# Side-chain substitutions in a minibinder against a Lactobacillales flavodoxin

A loop methionine lies at the heart of the site considered here on flavodoxin, a small electron-transfer protein, from Lactobacillales. Around it are a tyrosine on another loop and helical stretches rich in glutamate, glutamine and arginine. All structures and binding outcomes below are computed predictions, and none comes from an experiment.

Target sequence: MIAANEHEKEETTMATQKTLIVYYSRTGNTRAVAELIQAKIGGDLVQLKTTAARPKNYRAEVELNQEEQENNVLPELETKIPNFANHNRIFIGTPTWNMALPQAVVSFLKEHDFADKTVIPFNTNGGYGAGSVFTQIKREAKGAAVLRGYSVKGGEEISGRLLVIKGNKKVAVAQEVDHWLSAINVK

Starting sequence of the 67-residue binder: MTEKEREEAFVRAVKRMLKIYREYRENGKVTGEDVLAFLQHLRRLYGFEDSDPLFIEKLEEVLRVIR

The starting design presents two helices. Its Met17, Ile20, Val35 and Phe38 gather around target Met99, while Ala37, Phe38 and His41 rest against target Tyr128. The first helix also reaches target Glu67, Gln69, Glu70, Gln136 and Arg139, and the second reaches Ile158. Each mutant carries one binder substitution and is compared with the working design, meaning the best sequence up to that point.

## Lys29Tyr

The Lys29Tyr mutant, set against the starting design, is predicted to be a stronger binder. In the loop between the two helices, Lys29 lies against target Thr135, whereas the tyrosine meets target Phe134. An aromatic ring is plausibly a better partner for this part of the surface than a flexible, charged chain. Binder His41 also gains a hydrogen bond to target Tyr128. Tyr29 enters the working design.

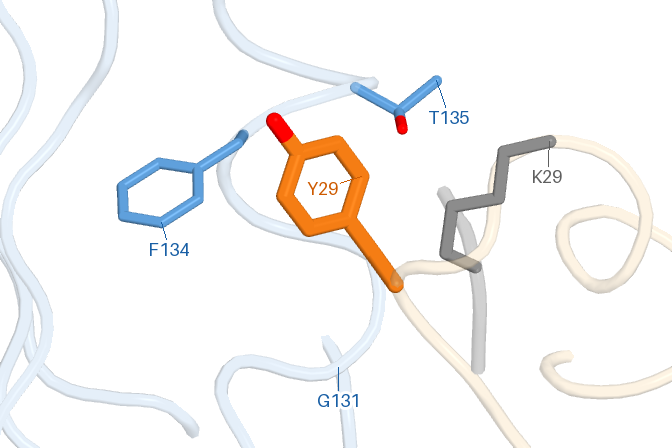
Lys29Tyr near target Gly131, Phe134 and Thr135, with the old binder laid onto the new pose, the old side chain gray, the new one orange and target residues blue. Throughout, dashed lines are the polar contacts of just the one model drawn; the text follows the consensus of the predictions, so the two can differ.

## Arg44Glu

The predicted binding outlook for Arg44Glu is strongly negative. Arg44, in the second helix, leans on target Ile158, and with glutamate there the binder has no reliably modelled position. The shorter side chain may lose that nonpolar contact while bringing negative charge toward target Glu157. Arg44 stays.

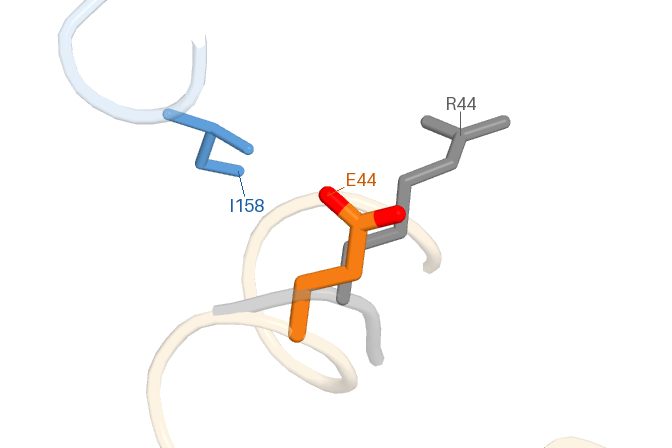
Arg44Glu beside target Ile158.

## Leu45Ile

Grafting Leu45Ile onto the working design is computed to improve its grip on the target. Leu45, in the second helix, touches target Arg59 and Ile158; isoleucine keeps both and adds Glu157. Binder His41 now also touches and hydrogen-bonds to Glu157, and binder Tyr46 forms a hydrogen bond to target Glu63. Moving the side-chain branch nearer the backbone may seat this part of the helix more snugly. Ile45 is carried forward with Tyr29.

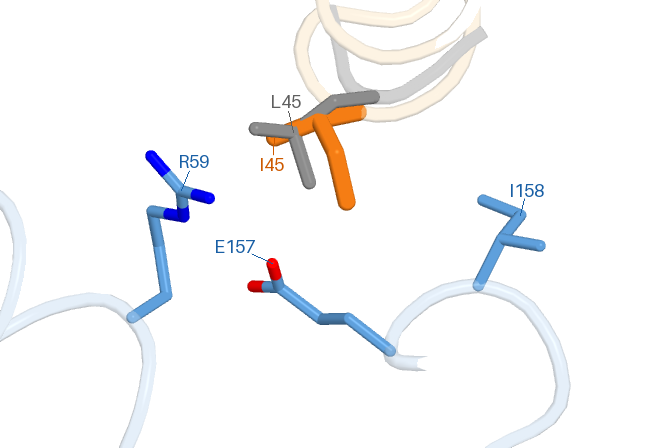
Leu45Ile among target Arg59, Glu157 and Ile158.

## Tyr24His

The Tyr24His mutant is predicted to be a much weaker binder than the working design. From the first helix, Tyr24 spans target Ser132, Thr135, Gln136 and Arg139, and hydrogen-bonds to the arginine. Histidine reaches only Ser132 and Thr135, so it appears too short to cover this target helix. The salt bridge from binder Glu23 to Arg139 and the contact of binder Ile20 with target Ala100 also disappear. Tyr24 is retained.

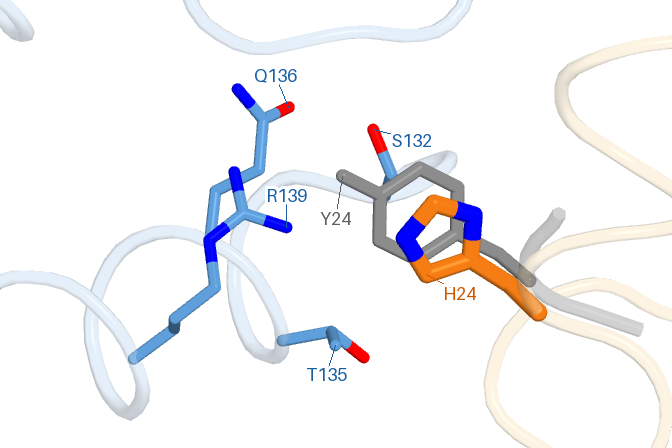
Tyr24His with target Ser132, Thr135, Gln136 and Arg139.

## Tyr29Phe

For Tyr29Phe, the computed binding outlook is roughly neutral. Either ring lies against target Phe134, which suggests that the hydroxyl adds little and that the earlier benefit at this loop position comes from the aromatic ring. The working design keeps Tyr29.

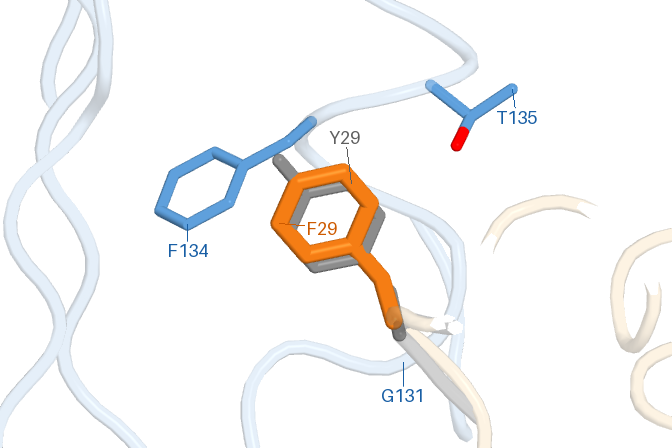
Tyr29Phe near target Gly131, Phe134 and Thr135.

## Phe38Leu

Introducing Phe38Leu is predicted to loosen the binder's grip considerably. Leucine at this second-helix position still touches target Met99 and Tyr128, as phenylalanine does. Binder Arg16 gains a hydrogen bond to target Gln69, while Ile20 loses target Ala100. A broad, flat ring probably fills the space between methionine and tyrosine better than a smaller aliphatic group. Phe38 remains.

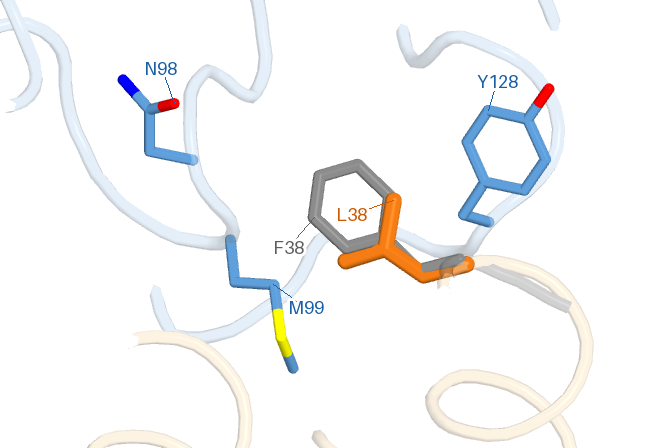
Phe38Leu beside target Asn98, Met99 and Tyr128.

## Ile20Asp

Compared with the working design, the Ile20Asp mutant is expected to bind far more weakly. Ile20 projects from the first helix onto target Met99 and Ala100, and the aspartate version yields no dependable arrangement of the complex. Burying a carboxylate against these nonpolar residues would strip it of water without offering a compensating charge, a likely reason for the loss. Ile20 is kept.

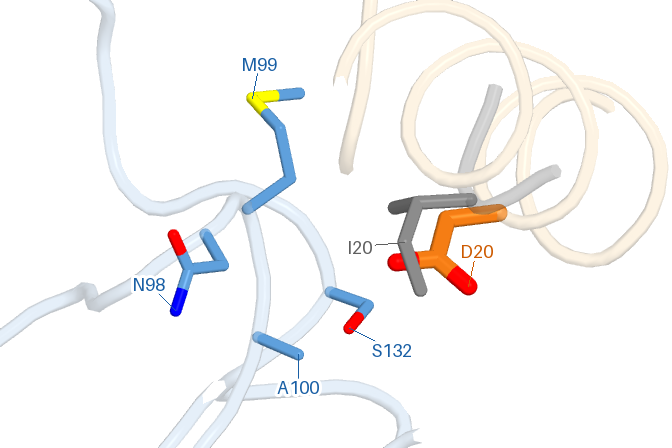
Ile20Asp near target Asn98, Met99, Ala100 and Ser132.

## Ile45Arg

The modelled outlook for Ile45Arg binding is sharply unfavorable. Arginine forms a salt bridge with target Glu157 and a backbone hydrogen bond with target Arg59, but it gives up isoleucine's contact with Ile158 and sets its own positive charge close to that of Arg59. The binder also loses the Arg12 salt bridge to target Glu70 and the Tyr46 hydrogen bond to target Glu63. Repulsion and lost packing seem to outweigh the new polar bonds, and Ile45 stays.

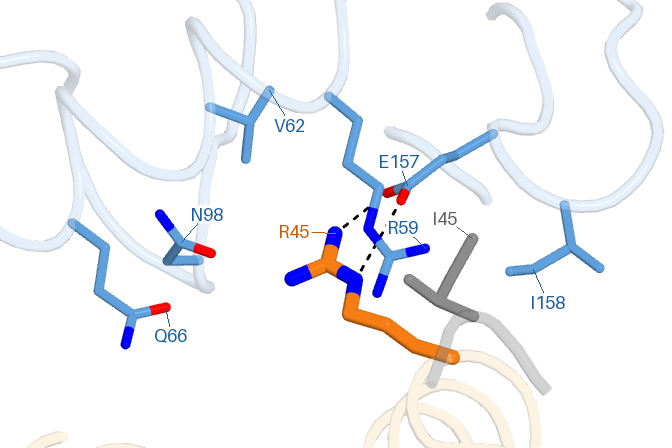
Ile45Arg with target residues including Arg59, Glu157 and Ile158.

## Ile45Thr

Placing Ile45Thr in the working design is computed to weaken its hold greatly. Threonine branches like isoleucine but is smaller and polar; it only grazes target Arg59 and Ile158 and no longer meets Glu157. Binder Val30 picks up target Met99, but Arg12, Ile20 and Asp34 lose their links to target Glu70, Ala100 and Tyr128, respectively. Branching alone thus appears insufficient without nonpolar bulk, and the substitution is dropped.

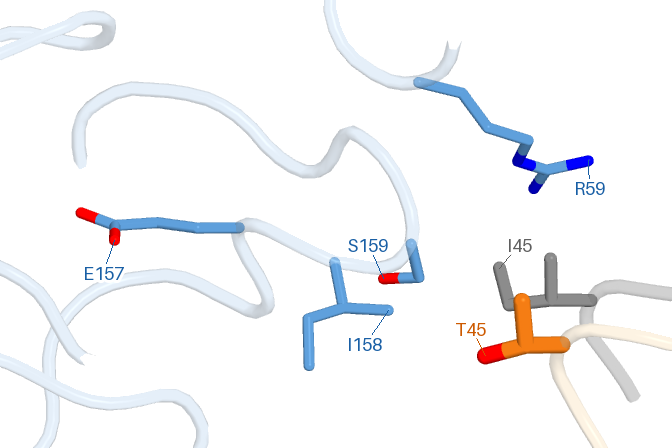
Ile45Thr near target Arg59, Glu157, Ile158 and Ser159.

## Arg12Phe

The Arg12Phe mutant, relative to the working design, is a much weaker binder in the predictions. Arg12, in the first helix, makes a salt bridge with target Glu70, and the mutant cannot be placed on the target with confidence. A phenyl ring offers no charge to this acidic stretch, which may explain the result. Arg12 is retained.

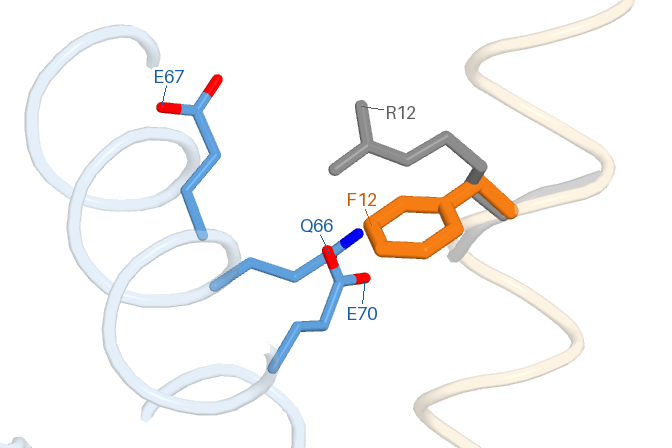
Arg12Phe near target Gln66, Glu67 and Glu70, with the mutant laid onto the earlier design's pose.

## Ile45Met

Ile45Met has a markedly negative predicted binding outlook. Of isoleucine's three target partners, methionine keeps Ile158 and loses Arg59 and Glu157. The binder's His41 hydrogen bond to Glu157, Arg12 salt bridge to Glu70 and Ile20 contact with Ala100 also go. Methionine is hydrophobic but unbranched and flexible, so this spot seems to need a compact shape as well. Ile45 remains.

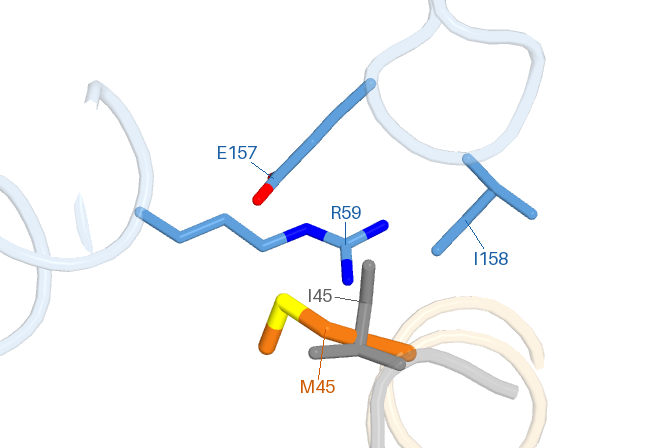
Ile45Met among target Arg59, Glu157 and Ile158.

## Val35Trp

Grafting Val35Trp onto the working design is expected to loosen its grip severely. Val35, in the second helix, sits against target Met99. The mutant adopts a different pose, in which tryptophan touches and hydrogen-bonds to target Gln38, outside the original site. The indole is probably too large for the space beside Met99, and Val35 is kept.

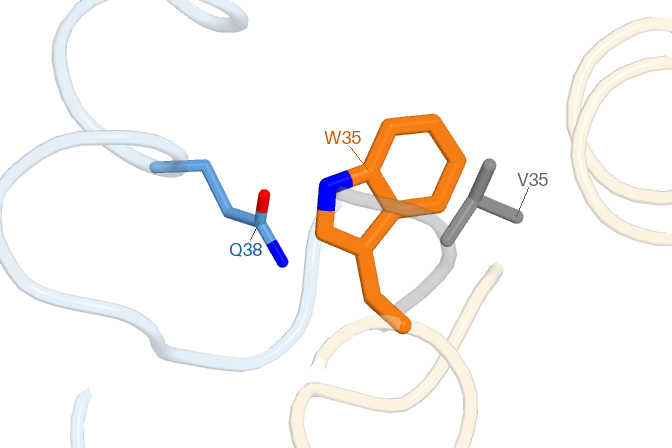
Val35Trp at target Gln38, with the old binder laid onto the new pose.

## Arg16Phe

The Arg16Phe mutant, set against the working design, is predicted to bind more strongly. Although Arg16 pairs with target Glu67 in the starting design, by this stage the first-helix residue simply lies against Gln66 and Gln69. Phenylalanine keeps both contacts and adds Glu70 and Asn98. Binder Arg12 gains a backbone hydrogen bond with Gln66, and Tyr46 gains a hydrogen bond to target Arg59.

Polar side chains have carbon stems and flat amide faces on which a ring can rest, and phenylalanine may exploit these at little cost where arginine is making no salt bridge. Phe16 joins Tyr29 and Ile45 in the working design.

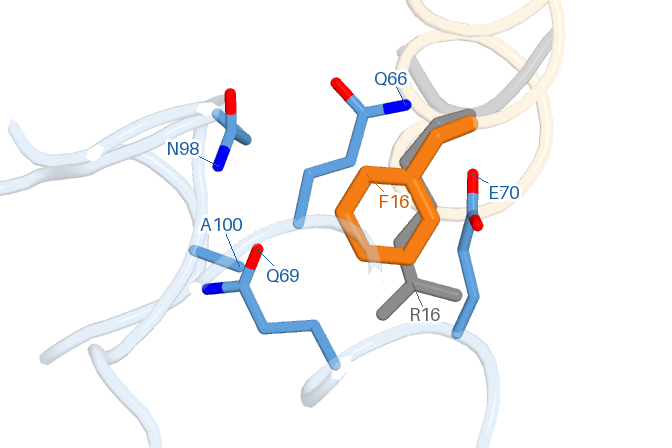
Arg16Phe with target Gln66, Gln69, Glu70, Asn98 and Ala100.

## Lys4Glu

The computed binding outlook for Lys4Glu is heavily negative. Lys4, near the start of the first helix, has no persistent contact with the target, yet the mutant gives no trustworthy pose. The contacts do not explain this, although the charge reversal could act at a distance. Lys4 stays.

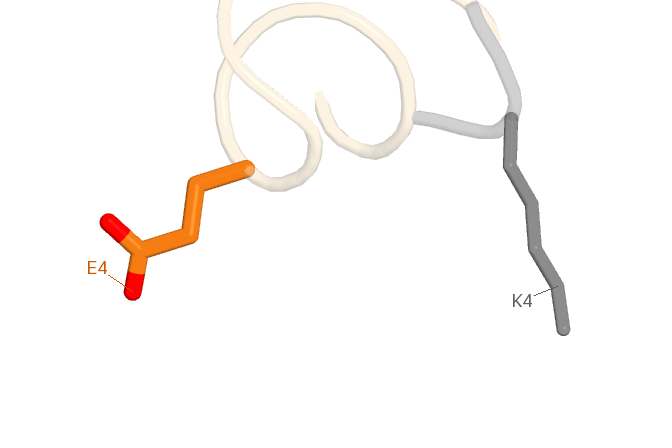
Lys4Glu, with the mutant laid onto the earlier design's pose and no target residue close enough to draw.

## Ala13Gly

Adding Ala13Gly to the working design leaves its predicted grip about the same. Both residues only brush target Gln66 from the first helix, so the methyl group seems to contribute little to the interface. Ala13 is retained.

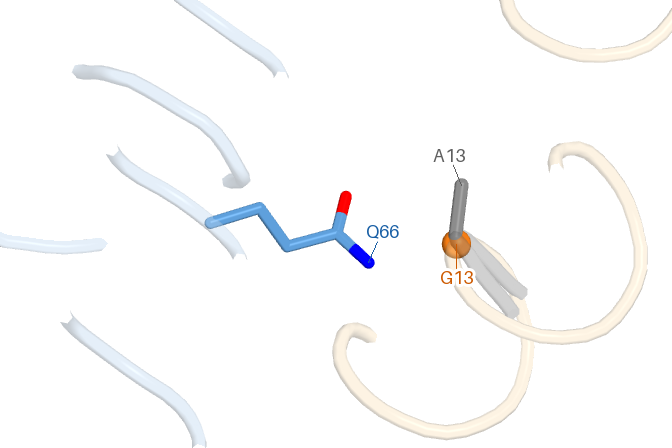
Ala13Gly beside target Gln66.

## Glu23Trp

The Glu23Trp mutant is modelled as a far weaker binder than the working design. At this first-helix position, glutamate and tryptophan alike make only marginal contact with target Arg139. Elsewhere, binder Asp34 loses its contact with target Tyr128, His41 its hydrogen bond to that tyrosine, and Tyr46 its hydrogen bond to target Arg59. Removing a negative charge near Arg139 may shift the binder, but the local contacts do not account for so large an effect. Glu23 remains.

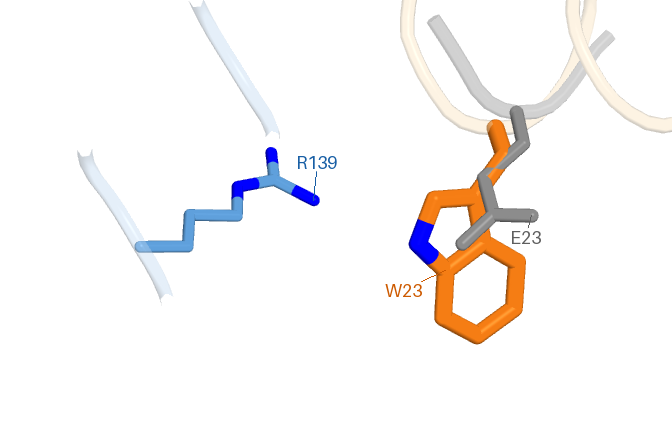
Glu23Trp beside target Arg139.

## Phe38Trp

For Phe38Trp, the predicted binding outlook is negative. Tryptophan touches the same target residues as phenylalanine, now Asn98, Met99 and Tyr128, but binder Asp34 loses its contact with Tyr128. The setback is smaller than that seen with leucine, consistent with a site that prefers an aromatic ring but accommodates indole less well than phenyl. Phe38 is kept.

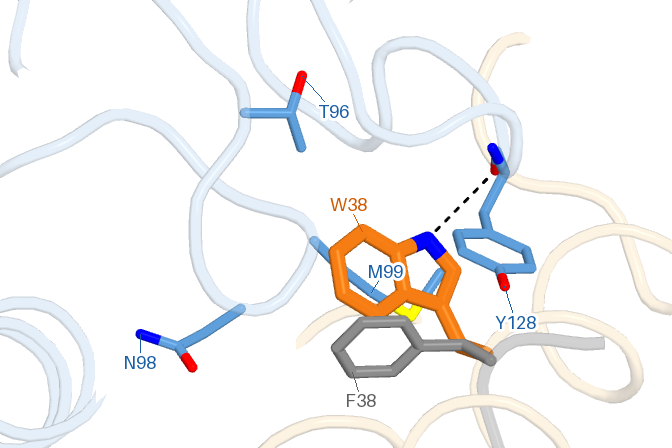
Phe38Trp with target Thr96, Asn98, Met99 and Tyr128.

## Ile45Leu

Grafting Ile45Leu onto the working design is computed to loosen its grip. The restored leucine touches target Arg59, Glu157 and Ile158, just as isoleucine does, so the identity of the partners does not explain the difference. The result agrees with the earlier comparison of these isomers and suggests a preference in detailed shape. Ile45 stays.

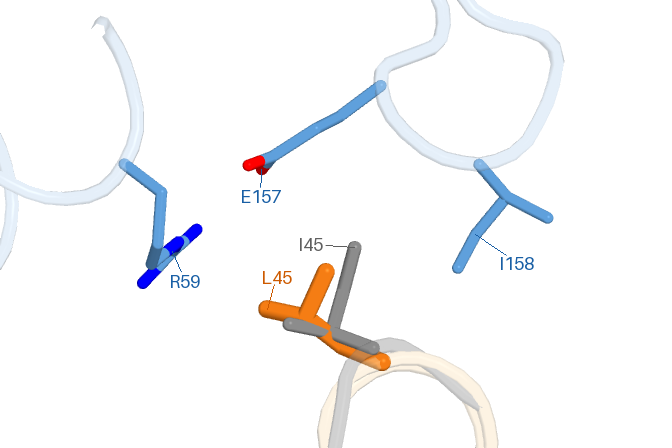
Ile45Leu among target Arg59, Glu157 and Ile158.

## The resulting design and the site's preferences

The best design overall is Arg16Phe + Lys29Tyr + Leu45Ile. It is predicted to bind far better than the starting design, and its interface is modelled with confidence.

Final sequence: MTEKEREEAFVRAVKFMLKIYREYRENGYVTGEDVLAFLQHLRRIYGFEDSDPLFIEKLEEVLRVIR

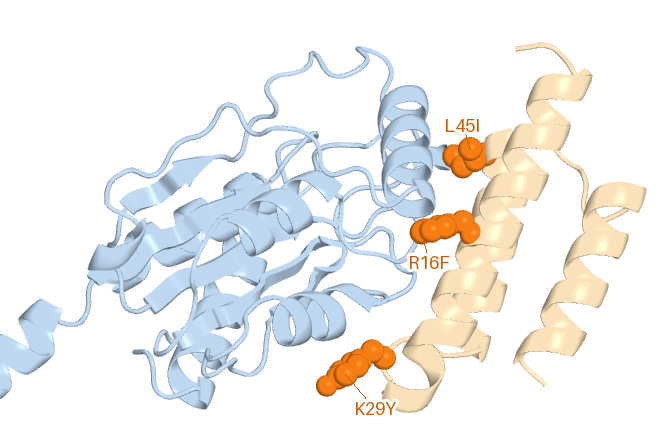
The whole final complex, with the target pale blue, the binder pale orange and the side chains that differ from the start as orange spheres.

The predictions favor a closely fitted nonpolar cluster around target Met99, supplied by binder Met17, Ile20, Val35 and Phe38. Phenylalanine is the preferred residue tested at position 38, where it also joins Asp34, Ala37 and His41 against target Tyr128. Near target Arg59, Glu157 and Ile158, position 45 does best with compact, hydrophobic isoleucine, flanked by Arg44 and the hydrogen-bonding Tyr46.

On the first helix, the models favor a positive charge at position 12 for target Glu70, a phenyl ring at 16 across Gln66, Gln69 and Asn98, and a long tyrosine at 24 reaching Gln136 and Arg139. Either tyrosine or phenylalanine suits loop position 29, although that residue is not among the final model's contacts.

The same predictions argue against a carboxylate at 20 or 44, tryptophan at 35, and a smaller, longer or charged side chain at 45. They also favor keeping Lys4 and Glu23, whose replacement is costly even though they make little or no direct contact with the target.